# Fitting a nanobody to an ABM domain

How can a binder cover exposed hydrophobic side chains while accommodating the charges among them? This site on an ABM domain-containing protein from Alphaproteobacteria posed that problem, with phenylalanines and a leucine lying near acidic groups and an arginine.

Target: MSLSVFATIHPKPDCFDEARDAILGILDDTRAEAGCQHFTLHRNADSGTLHLTEIWDDQAAFDAHHAQAYTRAVFERYEHLLAAPVKLTFMHPLA

Starting nanobody: EVQVVESGGGLVQPGGSLRLSCAASGFSFSKGKGNMAWYRQAPGNQHERVAIILAFGVTDYRDSVKGRFTISRDNAKNTGYLQMNSLKSEDTAVYYCATIEADEGKPGKANYYWGQGTQVTVSS

Computed backbone of the complex, before any changes:
């Protein structure tokens, strides 16, 4: 069963561009992962919040993505860029 | 070689607390590694994931343990923890720690490195 993920990212004031660019820099690698069906970065329409919509083949595919060096490097940078920890919502499709 | 050893299990009364430890070797959490999870298996049940912590501190919990269990990690000690409060008889199980690493030869695959488990028994 596929795993859908909605991520919410809260950059500090003045860190929006850097937080955005950190994710943009891993788009090609992430989308090339065998278990990645969807991975798209959005900005919140009304705030300085970023969102990811993601679809993975399963939990193992998600775990593999988060074990990649390029993913870990983004979150290392995020320790200094975010006002709050990344929030992940895990979902399964109903239709 | 990655090795994982669990400890801290035991017998406790309902409402009690235990802290499980997961000591890892063969890699370092401080280099962006250290995605880890706690699983459990009770008699007659399948393995189920209890909690996961990602390298950057994002956590997720099985609904039945939310608010009672806390996963954490000490990168300097290469050790993860599961603090279990307000324990119930249904928490009785063997608890397993796993570390999760990318498969170097197969992008999109993960390797799970399991310990041998530690018994938690909640009984009056």
């Amino acid at each position: 069963m596929s795993l859908s993920v909605f991520a919410t990212i809260h950059p500090k004031p003045d860190c929006f561009d850097e937080a955005r660019d950190a994710i943009l820099g891993i788009l090609d690698d992430t989308r090339a992962e065998a278990g990645c069906q969807h991975f798209t970065l959005h900005r919140n329409a009304d705030s300085g919040t970023l969102h990811l919509t993601e679809i993975w083949d399963d939990q193992a595919a998600f775990d593999a993505h988060h074990a990649q060096a390029y993913t870990r490097a983004v979150f290392e940078r995020y320790e200094h860029l975010l006002a709050a920890p990344v929030k992940l919502t895990f979902m399964h499709p109903l239709a | 070689e990655v090795q994982v050893v669990e400890s801290g299990g035991g017998l406790v009364q309902p409402g009690g607390s235990l802290r499980l430890s997961c000591a890892a070797s063969g890699f370092s959490f401080s280099k962006g590694k250290g995605n880890m999870a706690w699983y459990r298996q009770a008699p007659g049940n399948q393995h189920e994931r209890v909690a996961i912590i990602l390298a950057f501190g994002v956590t997720d919990y099985r609904d039945s343990v939310k608010g009672r269990f806390t996963i954490s990690r000490d990168n300097a000690k290469n050790t993860g923890y599961l603090q279990m409060n307000s324990l119930k008889s249904e928490d009785t199980a063997v608890y397993y720690c796993a570390t999760i690493e990318a498969d170097e030869g197969k992008p999109g695959k993960a390797n799970y490195y399991w310990g041998q488990g530690t018994q938690v028994t909640v009984s009056s």

All structures and outcomes were computed, with no affinity measurements behind them. Each step mutated the best nanobody so far, called the reference. Numbering ran sequentially along each chain, without an antibody scheme.

## Step 1: Gly32 to Asp, Leu54 to Gly, Phe56 to Met

The predicted consequence for complex formation was a loss. Gly32's backbone had hydrogen-bonded to target Arg72, while Leu54 and Phe56 together covered target Phe62, His66 and Phe75. The mutant could not be placed reliably, perhaps because it offered less hydrophobic surface.

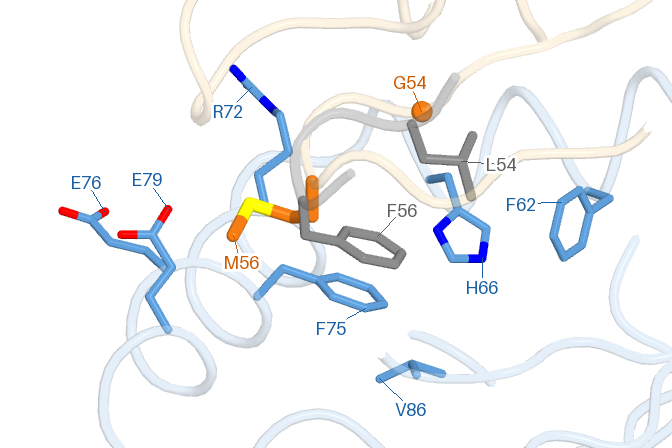
Phe56 to Met and Leu54 to Gly, with old side chains gray, new ones orange, and target residues including Phe62, His66 and Phe75 blue. These views use one predicted model apiece and draw its polar contacts as dashes; the description keeps to bonds found in a majority of the models.

## Step 2: Asn35 to Phe, Glu101 to Tyr

The computed verdict was neutral, and the reference stayed. Position 35 exchanged a hydrogen bond to the target's His66 backbone for packing against Asp63, His66 and Ala67. This may have offset losing two links to target Arg72: Glu101's salt bridge and Ile100's backbone hydrogen bond.

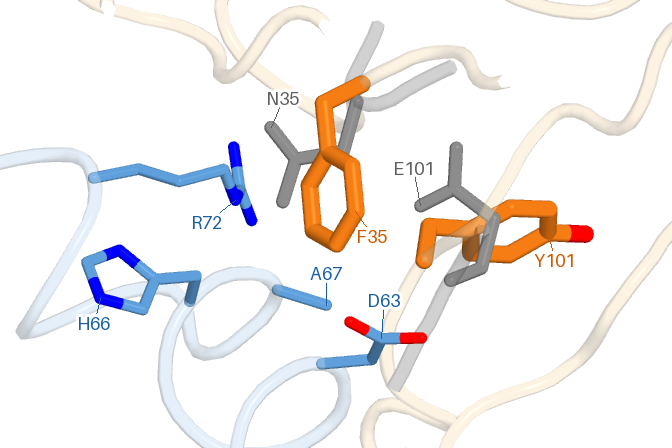
Asn35 to Phe and Glu101 to Tyr beside target Asp63, His66, Ala67 and Arg72.

## Step 3: Gly34 to Trp, Ala102 to Met

This mutant was expected to bind less avidly than the reference. Gly34 had grazed target Arg72, and Ala102 had rested against target Ala67 and Gln68. Larger side chains may have caused crowding, although no dependable pose emerged.

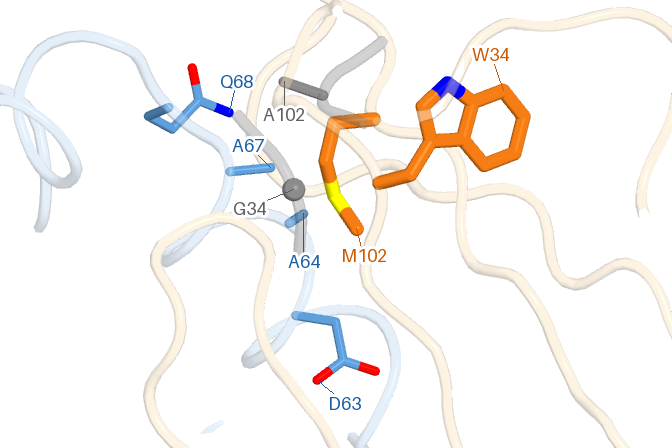
Ala102 to Met and Gly34 to Trp with target Ala67 and Gln68.

## Step 4: Phe56 to Asn, Asp60 to Leu

Modelled complex formation suffered. Phe56 had lain against target His66 and Phe75, and Asp60 against target Phe90. The new contacts were uncertain, but a small amide plausibly replaced the aromatic ring poorly.

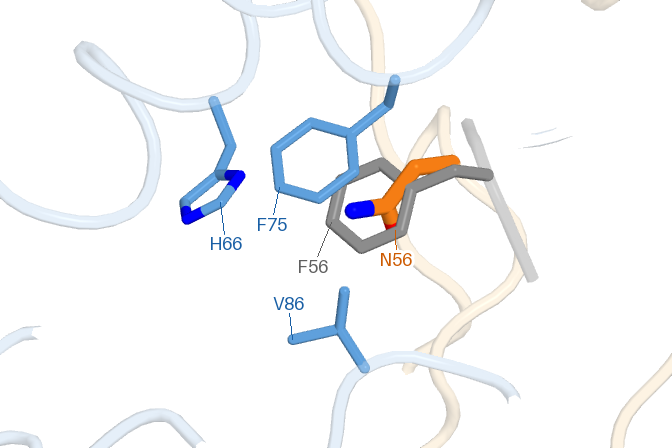
Phe56 to Asn, overlaid on the reference pose, with target His66, Phe75 and Val86.

## Step 5: Leu54 to Ile, Glu101 to Pro

The verdict was a predicted loss, with no trustworthy pose. Proline could not reproduce Glu101's salt bridge to target Arg72, but step 2 had tolerated its removal. Backbone restriction, or isoleucine's different branching against target Phe62 and His66, may have mattered.

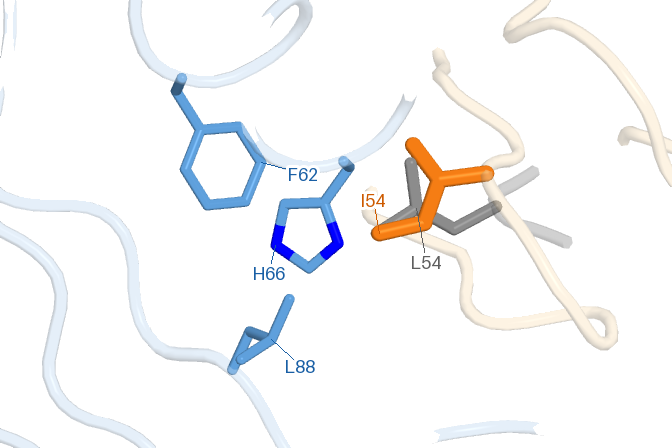
Leu54 to Ile beside target Phe62, His66 and Leu88.

## Step 6: Pro107 to Leu, Gly108 to Ile

Weaker binding was expected of this mutant. In CDR3, Pro107 had lacked a steady partner, and Gly108 had only brushed target Glu33, Ala64 and Gln68. These contacts did not explain the loss, and the new geometry was unresolved.

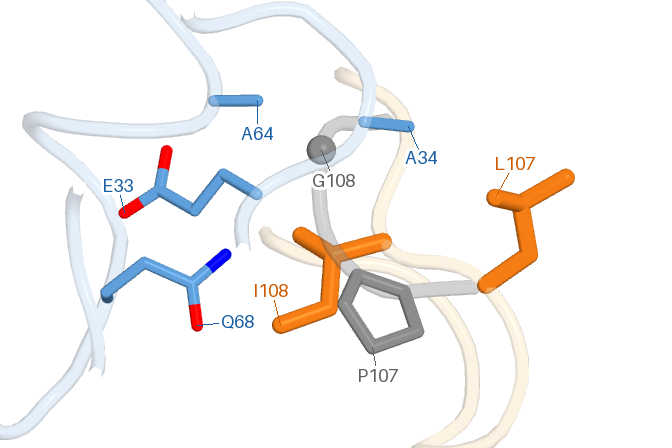
Gly108 to Ile and Pro107 to Leu, overlaid on the reference pose, with target Glu33, Ala34, Ala64 and Gln68.

## Step 7: Asn35 to Leu, Val58 to Leu

For complex formation, the prediction was a gain, and both mutations entered the reference. In CDR1, Leu35 replaced the hydrogen bond to target His66 with packing on His66 and Ala67. In CDR2, Leu58 touched target Val86 and Leu88 more lightly than valine had, but just reached Phe75. Added nonpolar surface perhaps outweighed the lost hydrogen bonds, which included binder Arg49 to target Gln59 and binder Ile100 to target Arg72.

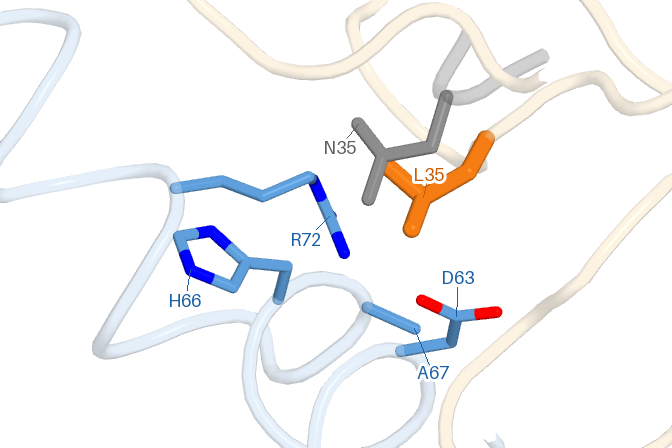
Asn35 to Leu beside target Asp63, His66 and Ala67.

## Step 8: Ile52 to Lys, Lys109 to Phe

The computed verdict was a loss. Ile52 had packed against target Asp63, and Lys109's backbone had hydrogen-bonded to target Gln68. Lysine can pair with aspartate, but no reliable pose supported such a bridge from position 52.

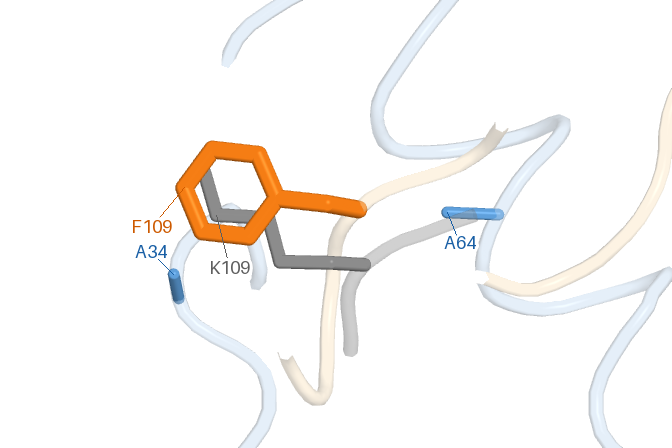
Lys109 to Phe with target Ala34 and Ala64.

## Step 9: Phe56 to Tyr, Asp60 to Glu

This mutant was expected to bind much like the reference and was not kept. Tyr56 retained target Phe75 while trading Glu79 for Glu76, and the longer Glu60 reached target Leu88 as well as Phe90. Elsewhere, binder Tyr112 gained packing on target Asp63, while binder Leu54 lost target Phe62. These changes may have cancelled.

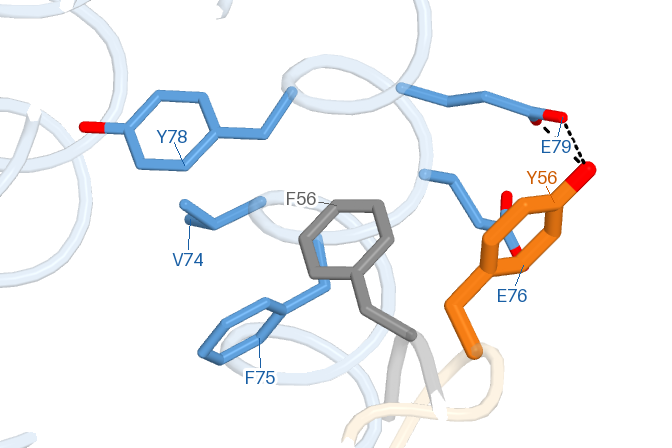
Phe56 to Tyr beside target Phe75, Glu76 and Glu79.

## Step 10: Ile52 to Val, Tyr112 to Gln

The modelled effect on association was a loss. Ile52 had leaned on target Asp63, and Tyr112 had skimmed target Ala60 and Asp63. Smaller side chains possibly covered this helix less well, though their placement was uncertain.

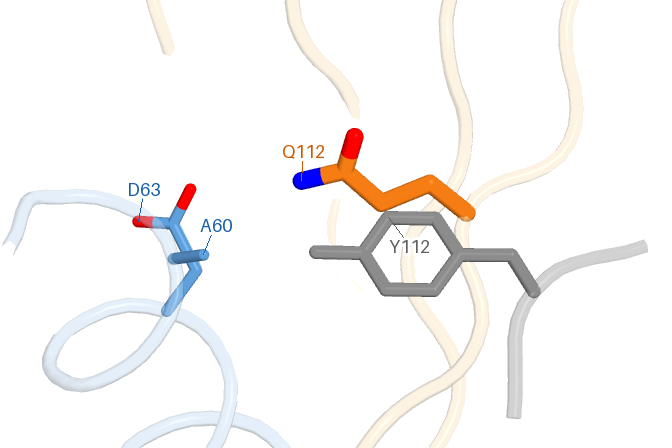
Tyr112 to Gln with target Ala60 and Asp63.

## Step 11: Leu54 to Val, Ala55 to Ser

The prediction went against this pair. Leu54 had contacted target Phe62 and His66, and Ala55 target Phe75. No convincing pose remained; shorter reach and added polarity may have suited these aromatic rings poorly.

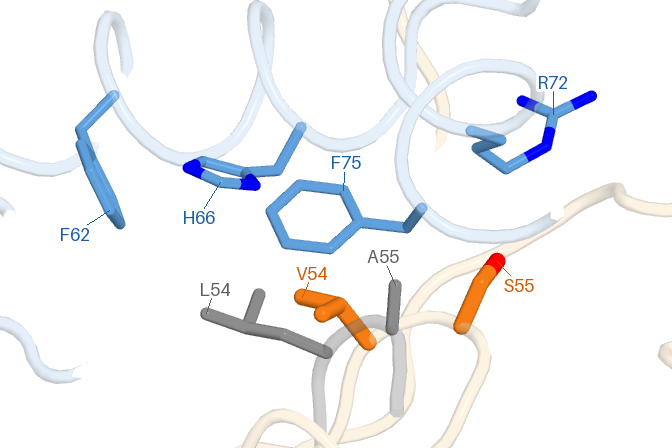
Leu54 to Val and Ala55 to Ser beside target Phe62, His66 and Phe75.

## Step 12: Gly34 to Tyr, Gly108 to Thr

This mutant was expected to bind far less avidly and could not be positioned confidently. Gly34 had only grazed target Arg72, and Gly108 target Glu33, Ala64 and Gln68. Glycine's compactness or backbone freedom perhaps mattered more than those contacts.

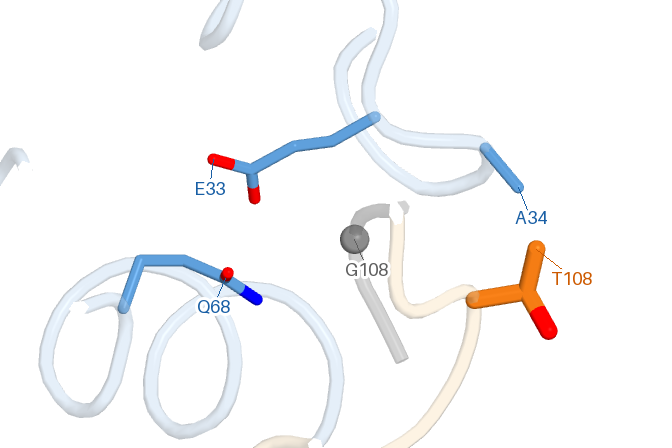
Gly108 to Thr with target Glu33, Ala34 and Gln68.

## Step 13: Gly34 to Thr, Leu54 to Asp

The predicted consequence was a large loss. Threonine added bulk near target Arg72, and aspartate replaced the hydrocarbon against target Phe62 and His66. Burying a charge there would probably be costly, but no reliable structure showed it.

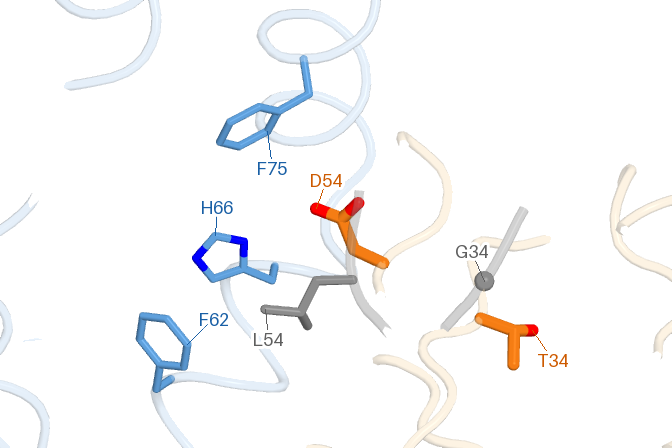
Leu54 to Asp and Gly34 to Thr with target Phe62, His66 and Phe75.

## Step 14: Ile100 to Val, Tyr112 to Asp

The calculation returned a loss. Val100 packed against target Asp63 and Ala67, where isoleucine had only brushed Ala67, and binder Arg49 regained its hydrogen bond. However, binder Leu35 lost target Ala67, and Asp112 lacked even tyrosine's light contacts, possibly through repulsion by target Asp63.

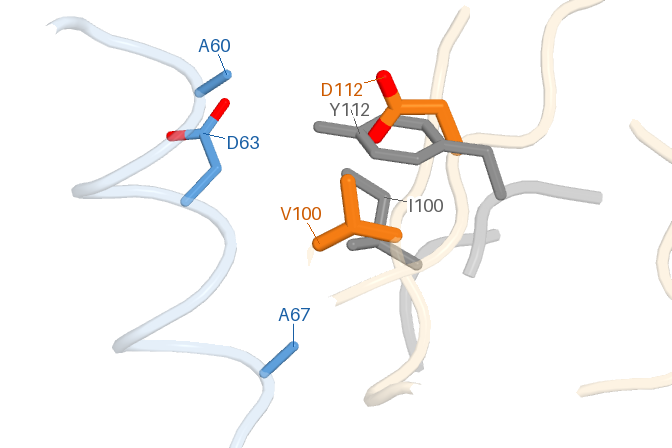
Ile100 to Val and Tyr112 to Asp beside target Ala60, Asp63 and Ala67.

## Step 15: Gly57 to Ile, Lys106 to Val, Pro107 to Lys

This mutant was expected to bind more avidly and became the reference. None of the original residues had held a steady contact, nor did Val106. Ile57 now covered target Phe75, Tyr78 and Glu79. Lys107 formed a salt bridge with target Asp29, packed against Ala32 and Glu33, and hydrogen-bonded to Ala34 backbone to backbone.

Binder Leu58 also settled against target Val86. Together, these additions plausibly outweighed losing binder Phe56's packing on target Phe75 and binder Lys109's bond to target Gln68.

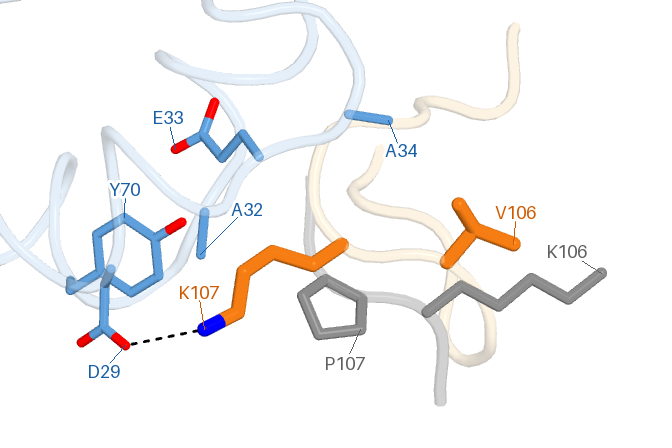
Pro107 to Lys and Lys106 to Val with target Asp29, Ala32, Glu33 and Ala34.

## Step 16: Gly108 to Ile, Lys109 to Trp, Ala110 to Val

Modelled complex formation fell sharply. Ala110 had sat against target Ala64, which Gly108 and Lys109 also touched lightly. Three adjacent enlargements may have crowded the loop, though the resulting arrangement was uncertain.

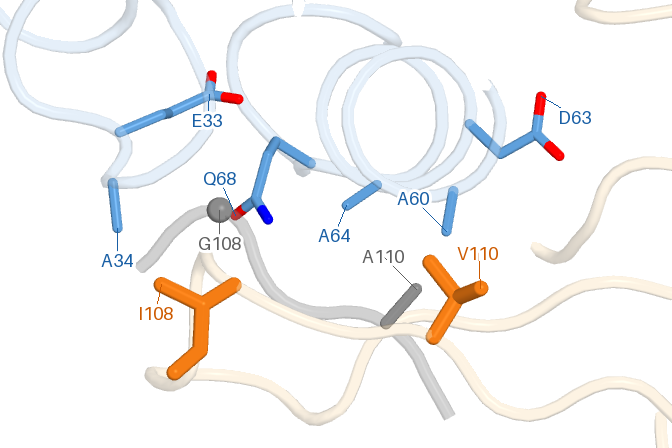
Gly108 to Ile and Ala110 to Val beside target Glu33, Ala64 and Gln68.

## Step 17: Asp60 to Glu, Lys109 to Ile

The verdict was a large predicted gain, and both mutations were kept. Glu60 added target Leu88 to the existing Phe90 contact. Ile109 merely grazed target Ala64, losing lysine's light touch on Gln68. The contacts did not explain so large a gain, and since Glu60 had also appeared in a neutral pair, it could not take sole credit.

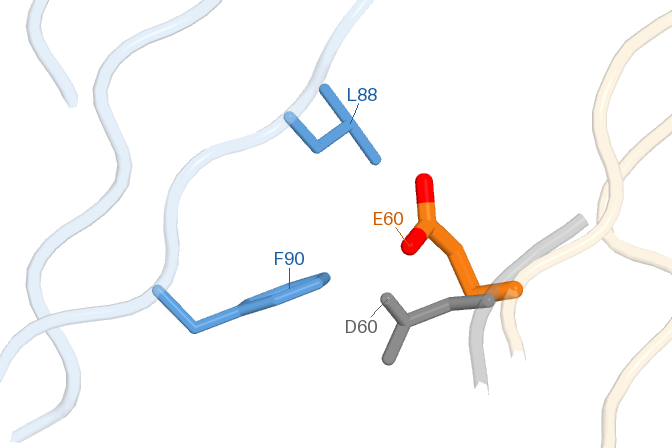
Asp60 to Glu beside target Leu88 and Phe90.

## Step 18: Gly34 to Ala, Leu58 to Tyr

Much weaker binding was expected of this mutant. Ala34 brushed target Arg72 as glycine had. Tyr58 kept target Phe75, Val86 and Leu88 and added a hydrogen bond to Val86's backbone, while binder Ile57 lost target Tyr78. Such modest shifts explained little; replacing the glycine may have strained CDR1.

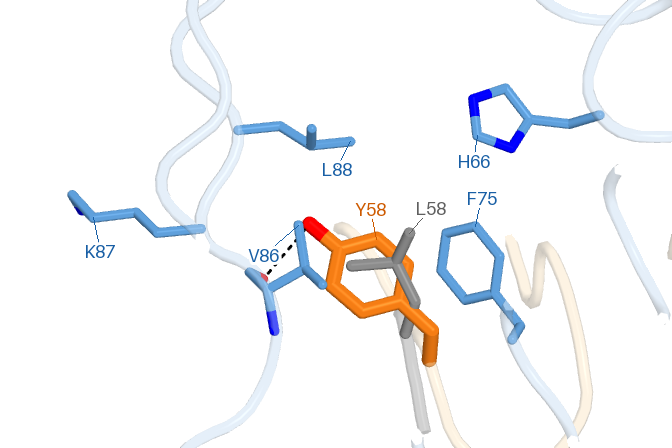
Leu58 to Tyr beside target Phe75, Val86 and Leu88.

## What this target wanted

The best design came from step 17 and was predicted to bind far better than the start. It carried Leu35, Ile57, Leu58, Glu60, Val106, Lys107 and Ile109.

Final nanobody: EVQVVESGGGLVQPGGSLRLSCAASGFSFSKGKGLMAWYRQAPGNQHERVAIILAFILTEYRDSVKGRFTISRDNAKNTGYLQMNSLKSEDTAVYYCATIEADEGVKGIANYYWGQGTQVTVSS

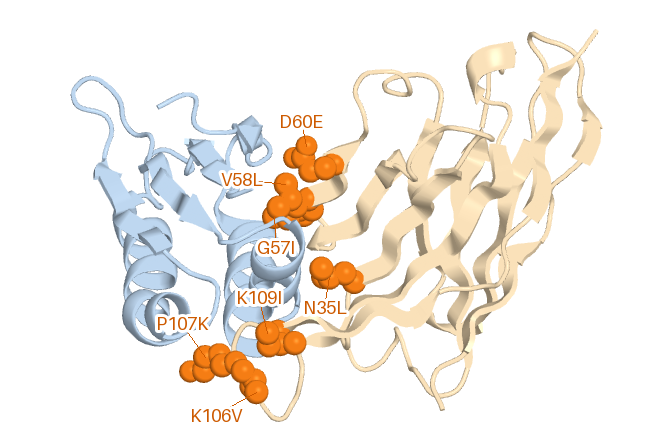
The final complex, with the target pale blue, the binder pale orange and the mutated side chains as orange spheres.

The predictions favored hydrophobic side chains at binder positions 54 to 58, facing target Phe62, His66, Phe75, Tyr78, Val86 and Leu88, with binder Glu60 extending the cover over the target's strand. They also favored binder Leu35 against the helix bearing target Ala67, and a long, positive side chain at 107 near target Asp29. Binder Arg49 and Tyr112 supplied polar partners for target Asp63, while binder Gly32's backbone met target Arg72.

Because mutations came in groups, the warnings were tentative. The predictions favored keeping the binder's Leu54, Gly34 and Gly108, since every variant replacing one fared worse. They also argued against extra bulk at binder Ala102 and Ala110, and against smaller polar or acidic replacements for binder Tyr112.